# Side-chain changes in a nanobody designed against a DinB family protein

The starting design was a 115-residue nanobody (VHH) directed at a DinB family protein from Rhodobacterales.

Target sequence: MISVDYARTMARYNAWQNGWVAKAVQSMKPADVTKDRGAFFGSIFGTLNHLLWGDQMWLSRLADMPPPAGKITTAQDTAKHCKTVAQWAADRSRTDGQIRVWADGLRPIHLRGDLTWHSAVVDGPISQSMTMCIVTMFNHQIHHRGQVHAMLTAAGVKTADTDLPFMPDTV

Starting nanobody: QVQLQESGGGLVQAGGSLRLSCAVSGITVSDNNMYWYRQAPGKQRELVAIIGKSGYTYYADSAKGRFTISRDNTKNTVYLQMDNLKPEDTAVYYCNAWANREDYWGQGTQVTVSS

Backbone model:
């Protein structure tokens, strides 16, 4: 389904995109970042929190890395994952580095077979192919960054290039 | 028992260099991802650098181009070479590992960069 090089490229892309998003939200007033804009997770900040939580959860399953802190009862609870933009930016940078390190360590054998984890939703084990799980993490990133991009442009905030072919070799 | 012990901090003038060391016991540095963090007074603890099991290195934007993470597997030690130091690099620097489903931290070493 995918190659190791796909995962490495998408890890670089994720960090590249999050870099300009972090700069953008750090330059905004906190009230504008937390403003309810009718998005599924409410605000720019709520959407960014959910996205970060999702990456941390996938890394805990894929790479035996620290799971996201806190108790989550519903998906909407993830919108409150970090309390401040400063905390979010620090955790986002760490998580992006962890994703890149994980992707660099992948070998073709790691892409075989299934990932099994405990699902609180079904109260039991769930299994999916390893490559499906990896693709899901990266697709989830793009999905929610698209929501953030739309809210940023609607708020008049300048955004950066999103097209993968324009990704610099230096990132 | 996993233990991480930082050393090599101190007072240095802007533009200077320091090399931090993290002596590790209880886990093998080449079998684990190893991290450097820092925390300035009143600020969030932030990532500085990662060295992965594979040897791949990652740097936060604030460190890129000035800092180098490395390891010596025979000494089971991780290093952070810090060049062209700036007053904003003043912080307590921490070594960290996630191993055995636990988060391990050193006690930290103070780095102070005077202008």
């Amino acid at each position: 389904m995918i190659s190791v090089d796909y995962a490495r490229t998408m890890a670089r892309y994720n960090a590249w995109q999050n870099g300009w998003v972090a700069k953008a939200v750090q330059s905004m007033k906190p009230a504008d970042v937390t403003k309810d804009r009718g998005a599924f997770f409410g605000s720019i900040f709520g959407t960014l929190n959910h996205l970060l939580w999702g990456d941390q959860m996938w890394l805990s399953r894929l790479a035996d890395m620290p799971p996201p802190a806190g108790k989550i009862t519903t998906a909407q609870d993830t919108a409150k994952h970090c309390k401040t933009v400063a905390q979010w930016a620090a955790d986002r940078s760490r998580t992006d580095g962890q994703i890149r390190v994980w992707a660099d360590g992948l070998r073709p054998i790691h892409l075989r077979g299934d990932l099994t984890w405990h699902s609180a939703v079904v109260d039991g084990p769930i299994s999916q192919s390893m490559t499906m799980c990896i693709v899901t993490m990266f697709n989830h990133q793009i999905h929610h960054r698209g929501q953030v991009h739309a809210m940023l442009t609607a708020a008049g905030v300048k955004t950066a290039d999103t097209d993968l072919p324009f990704m610099p070799d230096t990132v | 028992q996993v233990q991480l012990q930082e050393s090599g901090g101190g007072l240095v003038q802007a533009g200077g260099s320091l090399r931090l060391s993290c002596a590790v016991s209880g886990i093998t540095v080449s079998d684990n991802n190893m991290y450097w963090y820092r925390q300035a007074p009143g600020k969030q603890r932030e990532l500085v650098a990662i060295i992965g099991k594979s040897g791949y290195t990652y740097y936060a934007d604030s460190a890129k181009g000035r800092f180098t993470i490395s390891r010596d597997n025979t000494k089971n030690t991780v290093y952070l070479q810090m060049d062209n130091l700036k007053p904003e690099d003043t912080a307590v620097y921490y070594c960290n590992a996630w191993a055995n489903r636990e988060d391990y931290w050193g006690q930290g070493t103070q780095v102070t960069v005077s202008s």

Residues are numbered sequentially along each chain, not by an antibody numbering scheme. All structures and outcomes here were computed, and none was measured in a laboratory.

The nanobody was modelled against a target helix and a neighbouring loop. From CDR2, I50 lay against target G97 and V101, Y58 against G97 and R100, and Y56 against R100, V101 and D104. Hydrogen bonds linked binder Y56 to target R100, binder S54 to target D104, and Y35 of CDR1 to target Q98. From CDR3, W98 covered the target loop from D64 to P67 and hydrogen-bonded to the D64 backbone, while R101 formed a salt bridge with D64. Framework residues Y37, Q44 and K64 reached target R94, Q87 and T170, respectively.

Each trial altered the baseline, meaning the best design so far, and was compared with it. All changes refer to nanobody residues.

## Trial 1: I50V

I50V was predicted to weaken binding. The CDR2 isoleucine had rested on target G97 and V101, whereas the valine variant could not be placed reliably. Glycine leaves a shallow hollow on a helix surface, and valine, one carbon shorter than isoleucine, may have filled it less well. I50 was retained.

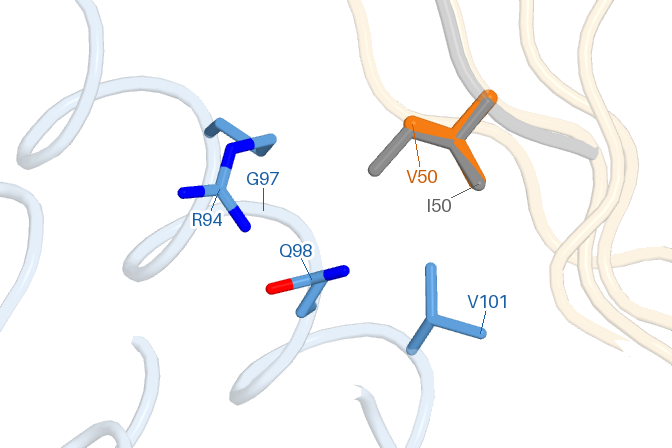
I50V laid onto the earlier pose near target G97 and V101, with the old side chain in gray, the new one in orange and target residues in blue. The close-ups each come from a single predicted structure, whose polar contacts are dashed; the description keeps to bonds found in a majority of the models.

## Trial 2: W98N

W98N was expected to help greatly. The CDR3 asparagine kept contact with target M65 and P66 but gave up the tryptophan's contacts with D64 and P67. Elsewhere, binder Y35 and Y37 gained a contact and a hydrogen bond, respectively, with target R94. Binder Y56 left target R100 and reached G105, and binder S54 lost its bond to target D104. Removing the bulky ring may have let the nanobody settle more favorably around R94. This variant became the baseline.

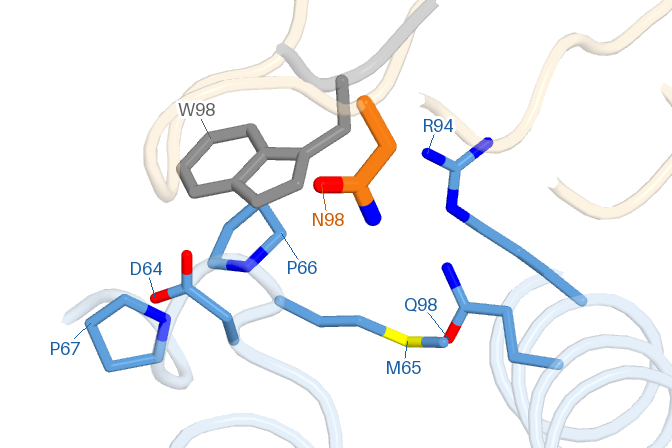
W98N beside target D64 to P67, R94 and Q98.

## Trial 3: E102L

With E102L, binding was predicted to weaken sharply. The CDR3 glutamate had only grazed target P66, and the leucine variant had no dependable placement. So slight a contact does not explain the loss, although the acid may have supported the loop's shape or complemented positive charge on the target. The change was dropped.

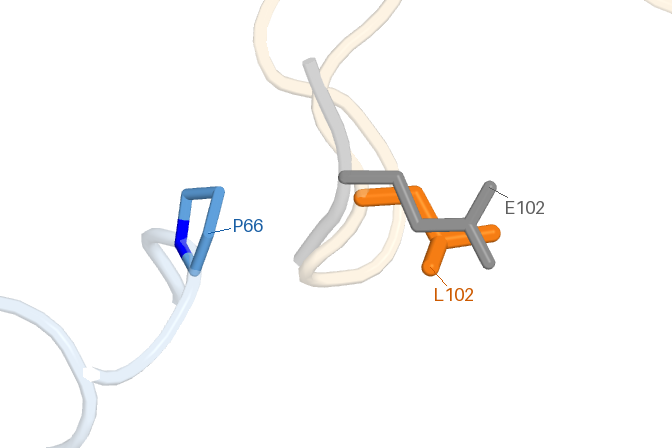
E102L near target P66.

## Trial 4: Y35K

Y35K was expected to hurt badly. The CDR1 tyrosine had lain against target R94 and Q98 and hydrogen-bonded to Q98; with lysine, the binding mode became uncertain. Losing the flat ring while bringing a positive charge near R94 was a plausible cause. Y35 stayed.

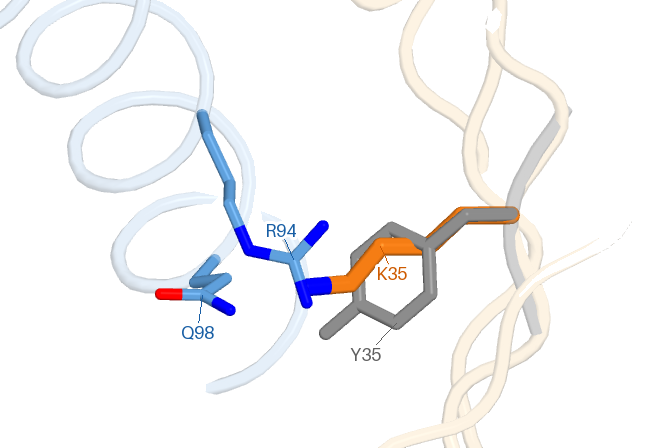
Y35K laid onto the earlier pose, next to target R94 and Q98.

## Trial 5: Y56A

Y56A was predicted to strengthen binding. The CDR2 tyrosine had contacted target D104 and G105, while alanine sat against V101 and D104. A lone methyl group probably allowed this part of CDR2 to approach the helix more comfortably. The change joined W98N in the baseline.

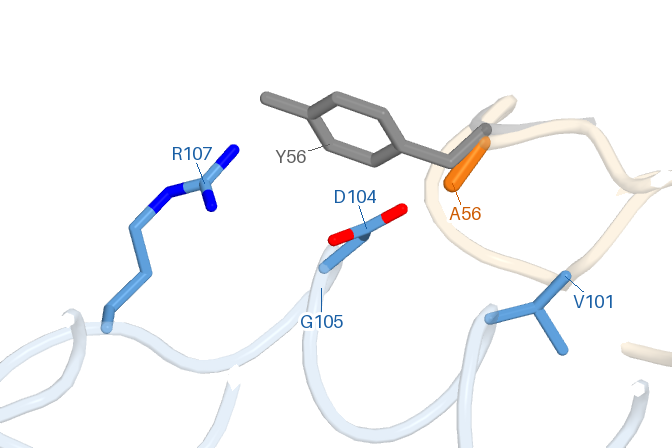
Y56A facing target V101, D104 and G105.

## Trial 6: Y58F

Y58F was expected to hurt. Phenylalanine preserved this CDR2 position's contacts with target G97 and R100, although the distant salt bridge from binder R101 to target D64 disappeared. The local contacts did not explain the result. The missing hydroxyl may have suited the polar surroundings of R100, but no specific bond had been assigned to it. Tyrosine was kept.

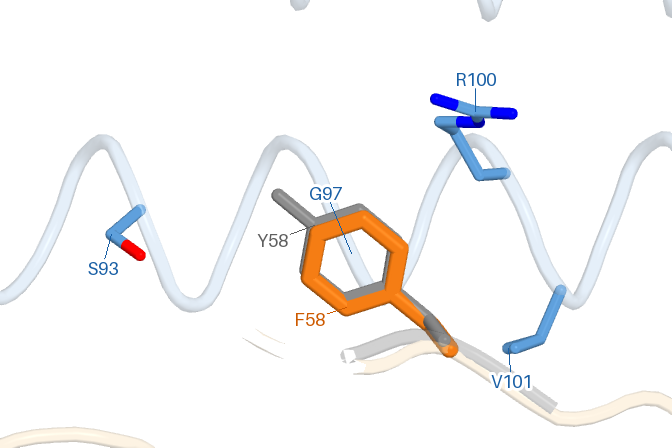
Y58F alongside target G97 and R100.

## Trial 7: T57V/Y58R

Together, T57V/Y58R were predicted to weaken binding substantially. In CDR2, T57 had only brushed target V101, while Y58 had lain on G97 and R100. The double variant lacked a reliable binding mode. Arginine could have been repelled by target R100, but the effects of the changes could not be separated. Neither was carried forward.

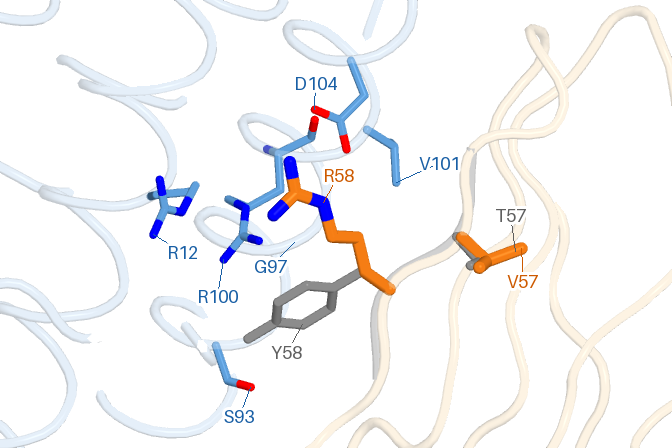
T57V/Y58R laid onto the earlier pose near target G97, R100 and V101.

## Trial 8: N96K

A large weakening of binding was predicted for N96K. In the baseline, this CDR3 asparagine hydrogen-bonded to target R94, and the lysine variant could not be positioned with confidence. An amide oxygen can accept a hydrogen bond from arginine, whereas charged lysine cannot and would probably repel it. The baseline kept N96.

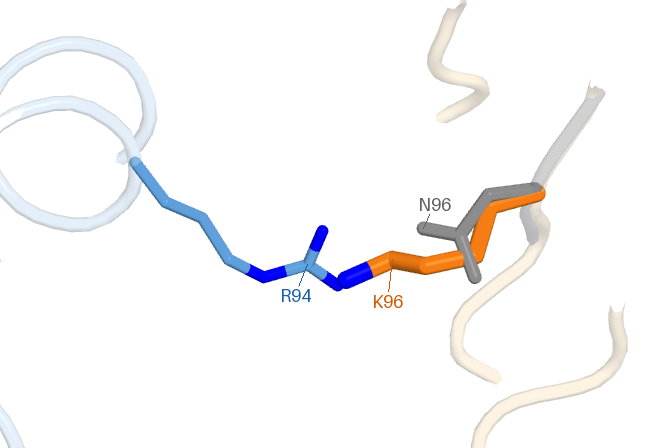
N96K laid onto the earlier pose beside target R94.

## Trial 9: Y58E

Y58E was expected to hurt severely. Tyrosine's contacts with target G97 and R100 gave way to an uncertain placement. Although glutamate could in principle pair with R100, it offers no broad surface to cover G97, so opposite charge was apparently no substitute for the ring. The change was discarded.

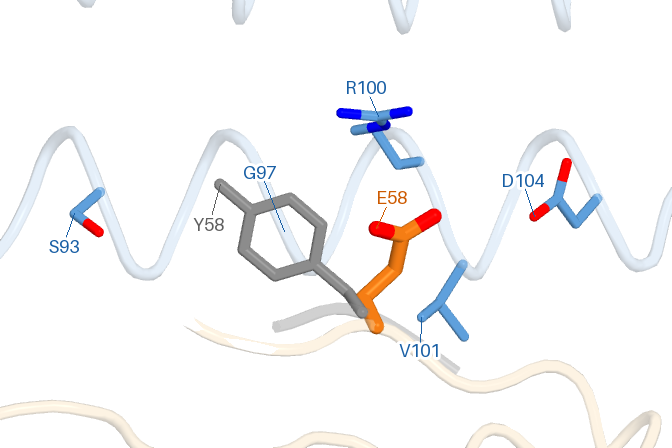
Y58E near target G97 and R100.

## Trial 10: I50L

For I50L, the prediction was much weaker binding. Leucine still touched target G97 and V101, so the contacts alone did not account for the loss. It matches isoleucine in size but branches farther from the backbone. Taken with I50V, this suggested that both length and shape mattered here, and isoleucine remained.

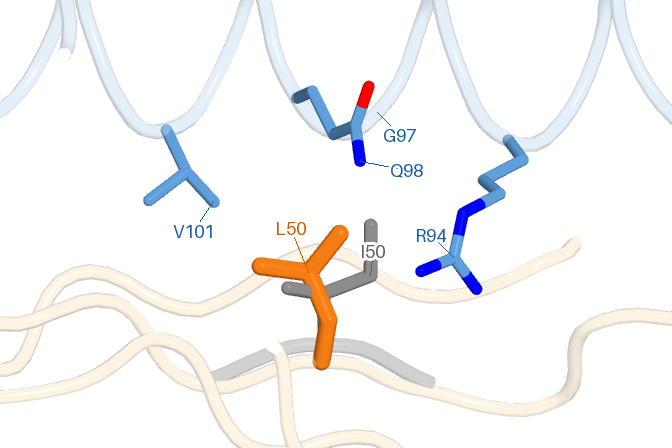
I50L against target G97 and V101.

## Trial 11: S54R

S54R was predicted to leave binding about the same. The CDR2 serine had been in marginal contact with target V101 and G105, and the longer arginine reached G105 and H110. Meanwhile, binder R101 lost its salt bridge with target D64. The added contacts may have been too peripheral to matter, or may have been offset. The baseline was unchanged.

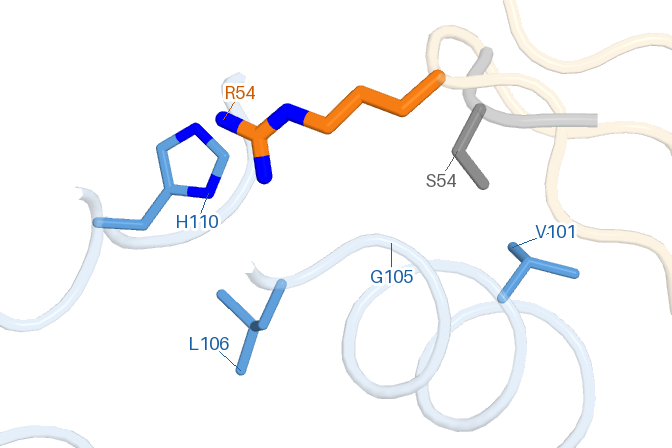
S54R near target V101, G105 and H110.

## Trial 12: A56I

A56I was expected to hurt considerably. Alanine had fitted against target V101 and D104, but the isoleucine variant found no dependable placement. Since alanine had also outperformed tyrosine, space was probably limited, and branching next to the backbone may have been especially hard to accommodate. A56 was retained.

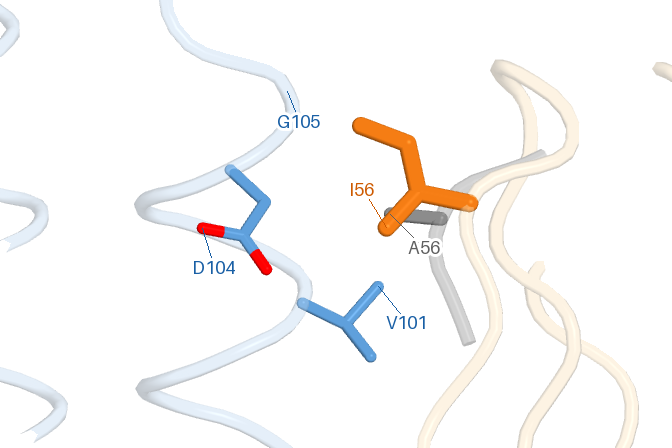
A56I facing target V101, D104 and G105.

## Trial 13: N33G

Binding was predicted to weaken greatly with N33G. The CDR1 asparagine had only skimmed target M65 and V101, and glycine made no consistent contact. Binder I50 gained a contact with target Q98, but binder Y35 and N96 both lost their hold on target R94. Glycine may have loosened CDR1 and disturbed the neighbouring side chains. The change was not kept.

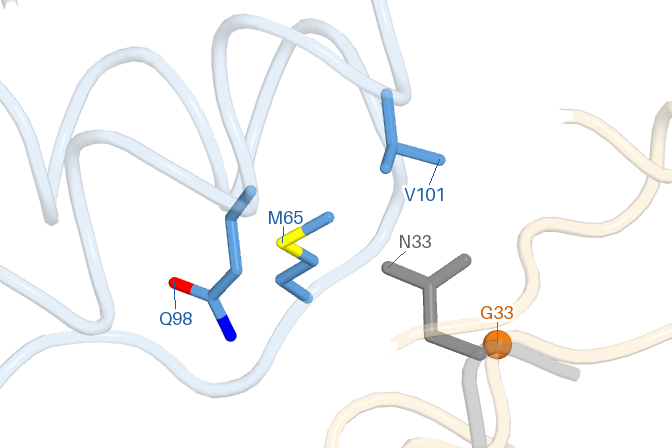
N33G near target M65, Q98 and V101.

## Trial 14: N98D/N100S

N98D/N100S was predicted to strengthen binding greatly. In CDR3, aspartate kept the asparagine's contact with target P66 and added a salt bridge with R94 and a hydrogen bond to Q98. Binder position 100 made no lasting contact before or after, while binder R101 gained one with target P67. A negative charge of similar size beside R94 was the likeliest explanation, though an effect of serine on the loop could not be excluded. Both changes entered the baseline.

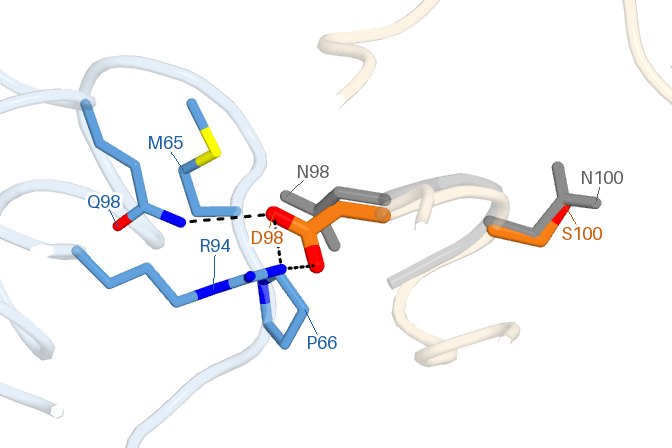
N98D/N100S with target M65, P66, R94 and Q98.

## Trial 15: R101P

R101P was expected to make little difference. The CDR3 arginine had formed a salt bridge with target D64 and leaned on P67, whereas proline had no persistent target contact. The salt bridge therefore seemed dispensable, as exposed ion pairs often are when water competes for both partners. The baseline kept arginine.

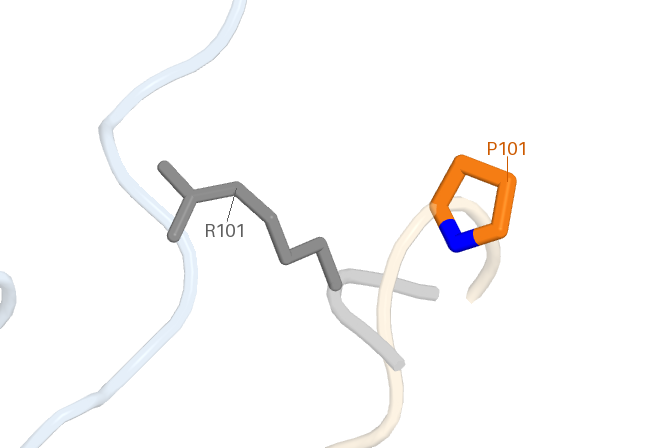
R101P, with the old binder laid onto the new pose and no target residue close enough to be drawn.

## Trial 16: R101K

With R101K, predicted binding was essentially unchanged. Lysine preserved the positive charge but lost the salt bridge with target D64 and only grazed P66 and P67. This again suggested that the position contributed little. The change was not adopted.

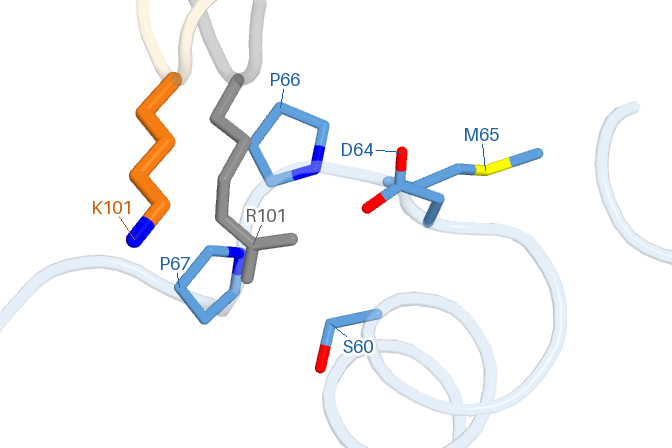
R101K near target D64, P66 and P67.

## Trial 17: Y58T/R101V

Y58T/R101V was expected to hurt. Threonine touched target G97 and V101 instead of G97 and R100, and valine lost the arginine's contacts with target D64 and P67. Binder K64 also came close to the like-charged target R100. Given the tolerance seen at binder position 101, Y58T was the more probable cause, although it was not tested alone. Neither change was kept.

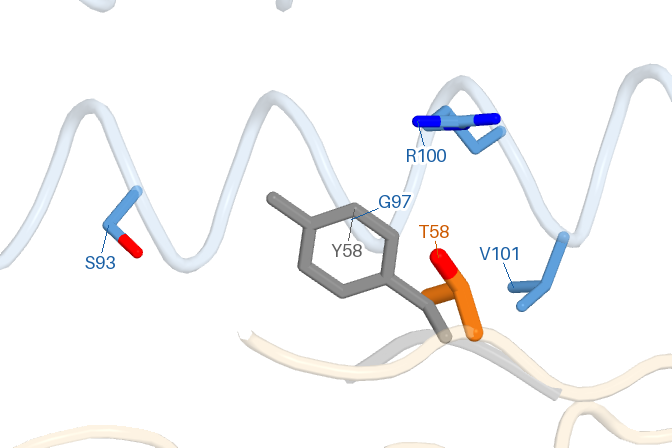
Y58T near target G97, R100 and V101.

## The final design

The best design came from trial 14 and differed from the start by Y56A/W98D/N100S. Its interface was modelled with confidence, and it was predicted to bind far more strongly than the starting nanobody.

Final nanobody: QVQLQESGGGLVQAGGSLRLSCAVSGITVSDNNMYWYRQAPGKQRELVAIIGKSGATYYADSAKGRFTISRDNTKNTVYLQMDNLKPEDTAVYYCNADASREDYWGQGTQVTVSS

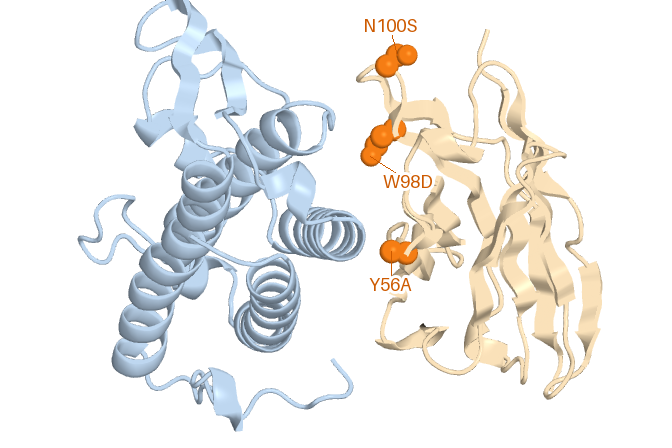
The final complex, with the target in pale blue, the nanobody in pale orange and the side chains that differ from the start as orange spheres.

## What the predictions favored for this target

The predictions favored surrounding target R94 with acidic and hydrogen-bonding side chains. Binder D98 and D103 formed salt bridges with it, Y37 and N96 supplied hydrogen bonds, and Y35 lay against it. Binder Y35 and D98 also hydrogen-bonded to target Q98. Y37 and D103 were never varied, so their importance was inferred from contacts alone. Lysine at binder position 35 or 96 and tryptophan at 98 were disfavored.

Along target G97, R100 and V101, shape appeared decisive: the predictions favored isoleucine at binder position 50, a small side chain at 56 and tyrosine at 58. Even close relatives fared worse at 50 and 58, and variants with a charge at 58 fared much worse.

Binder N33 and E102 were best left alone despite their slight contacts, whereas positions 54 and 101 tolerated the single changes tried. Overall, the predictions favored a close fit to the target helix and complementary charge at R94 over additional contacts at the edge of the site.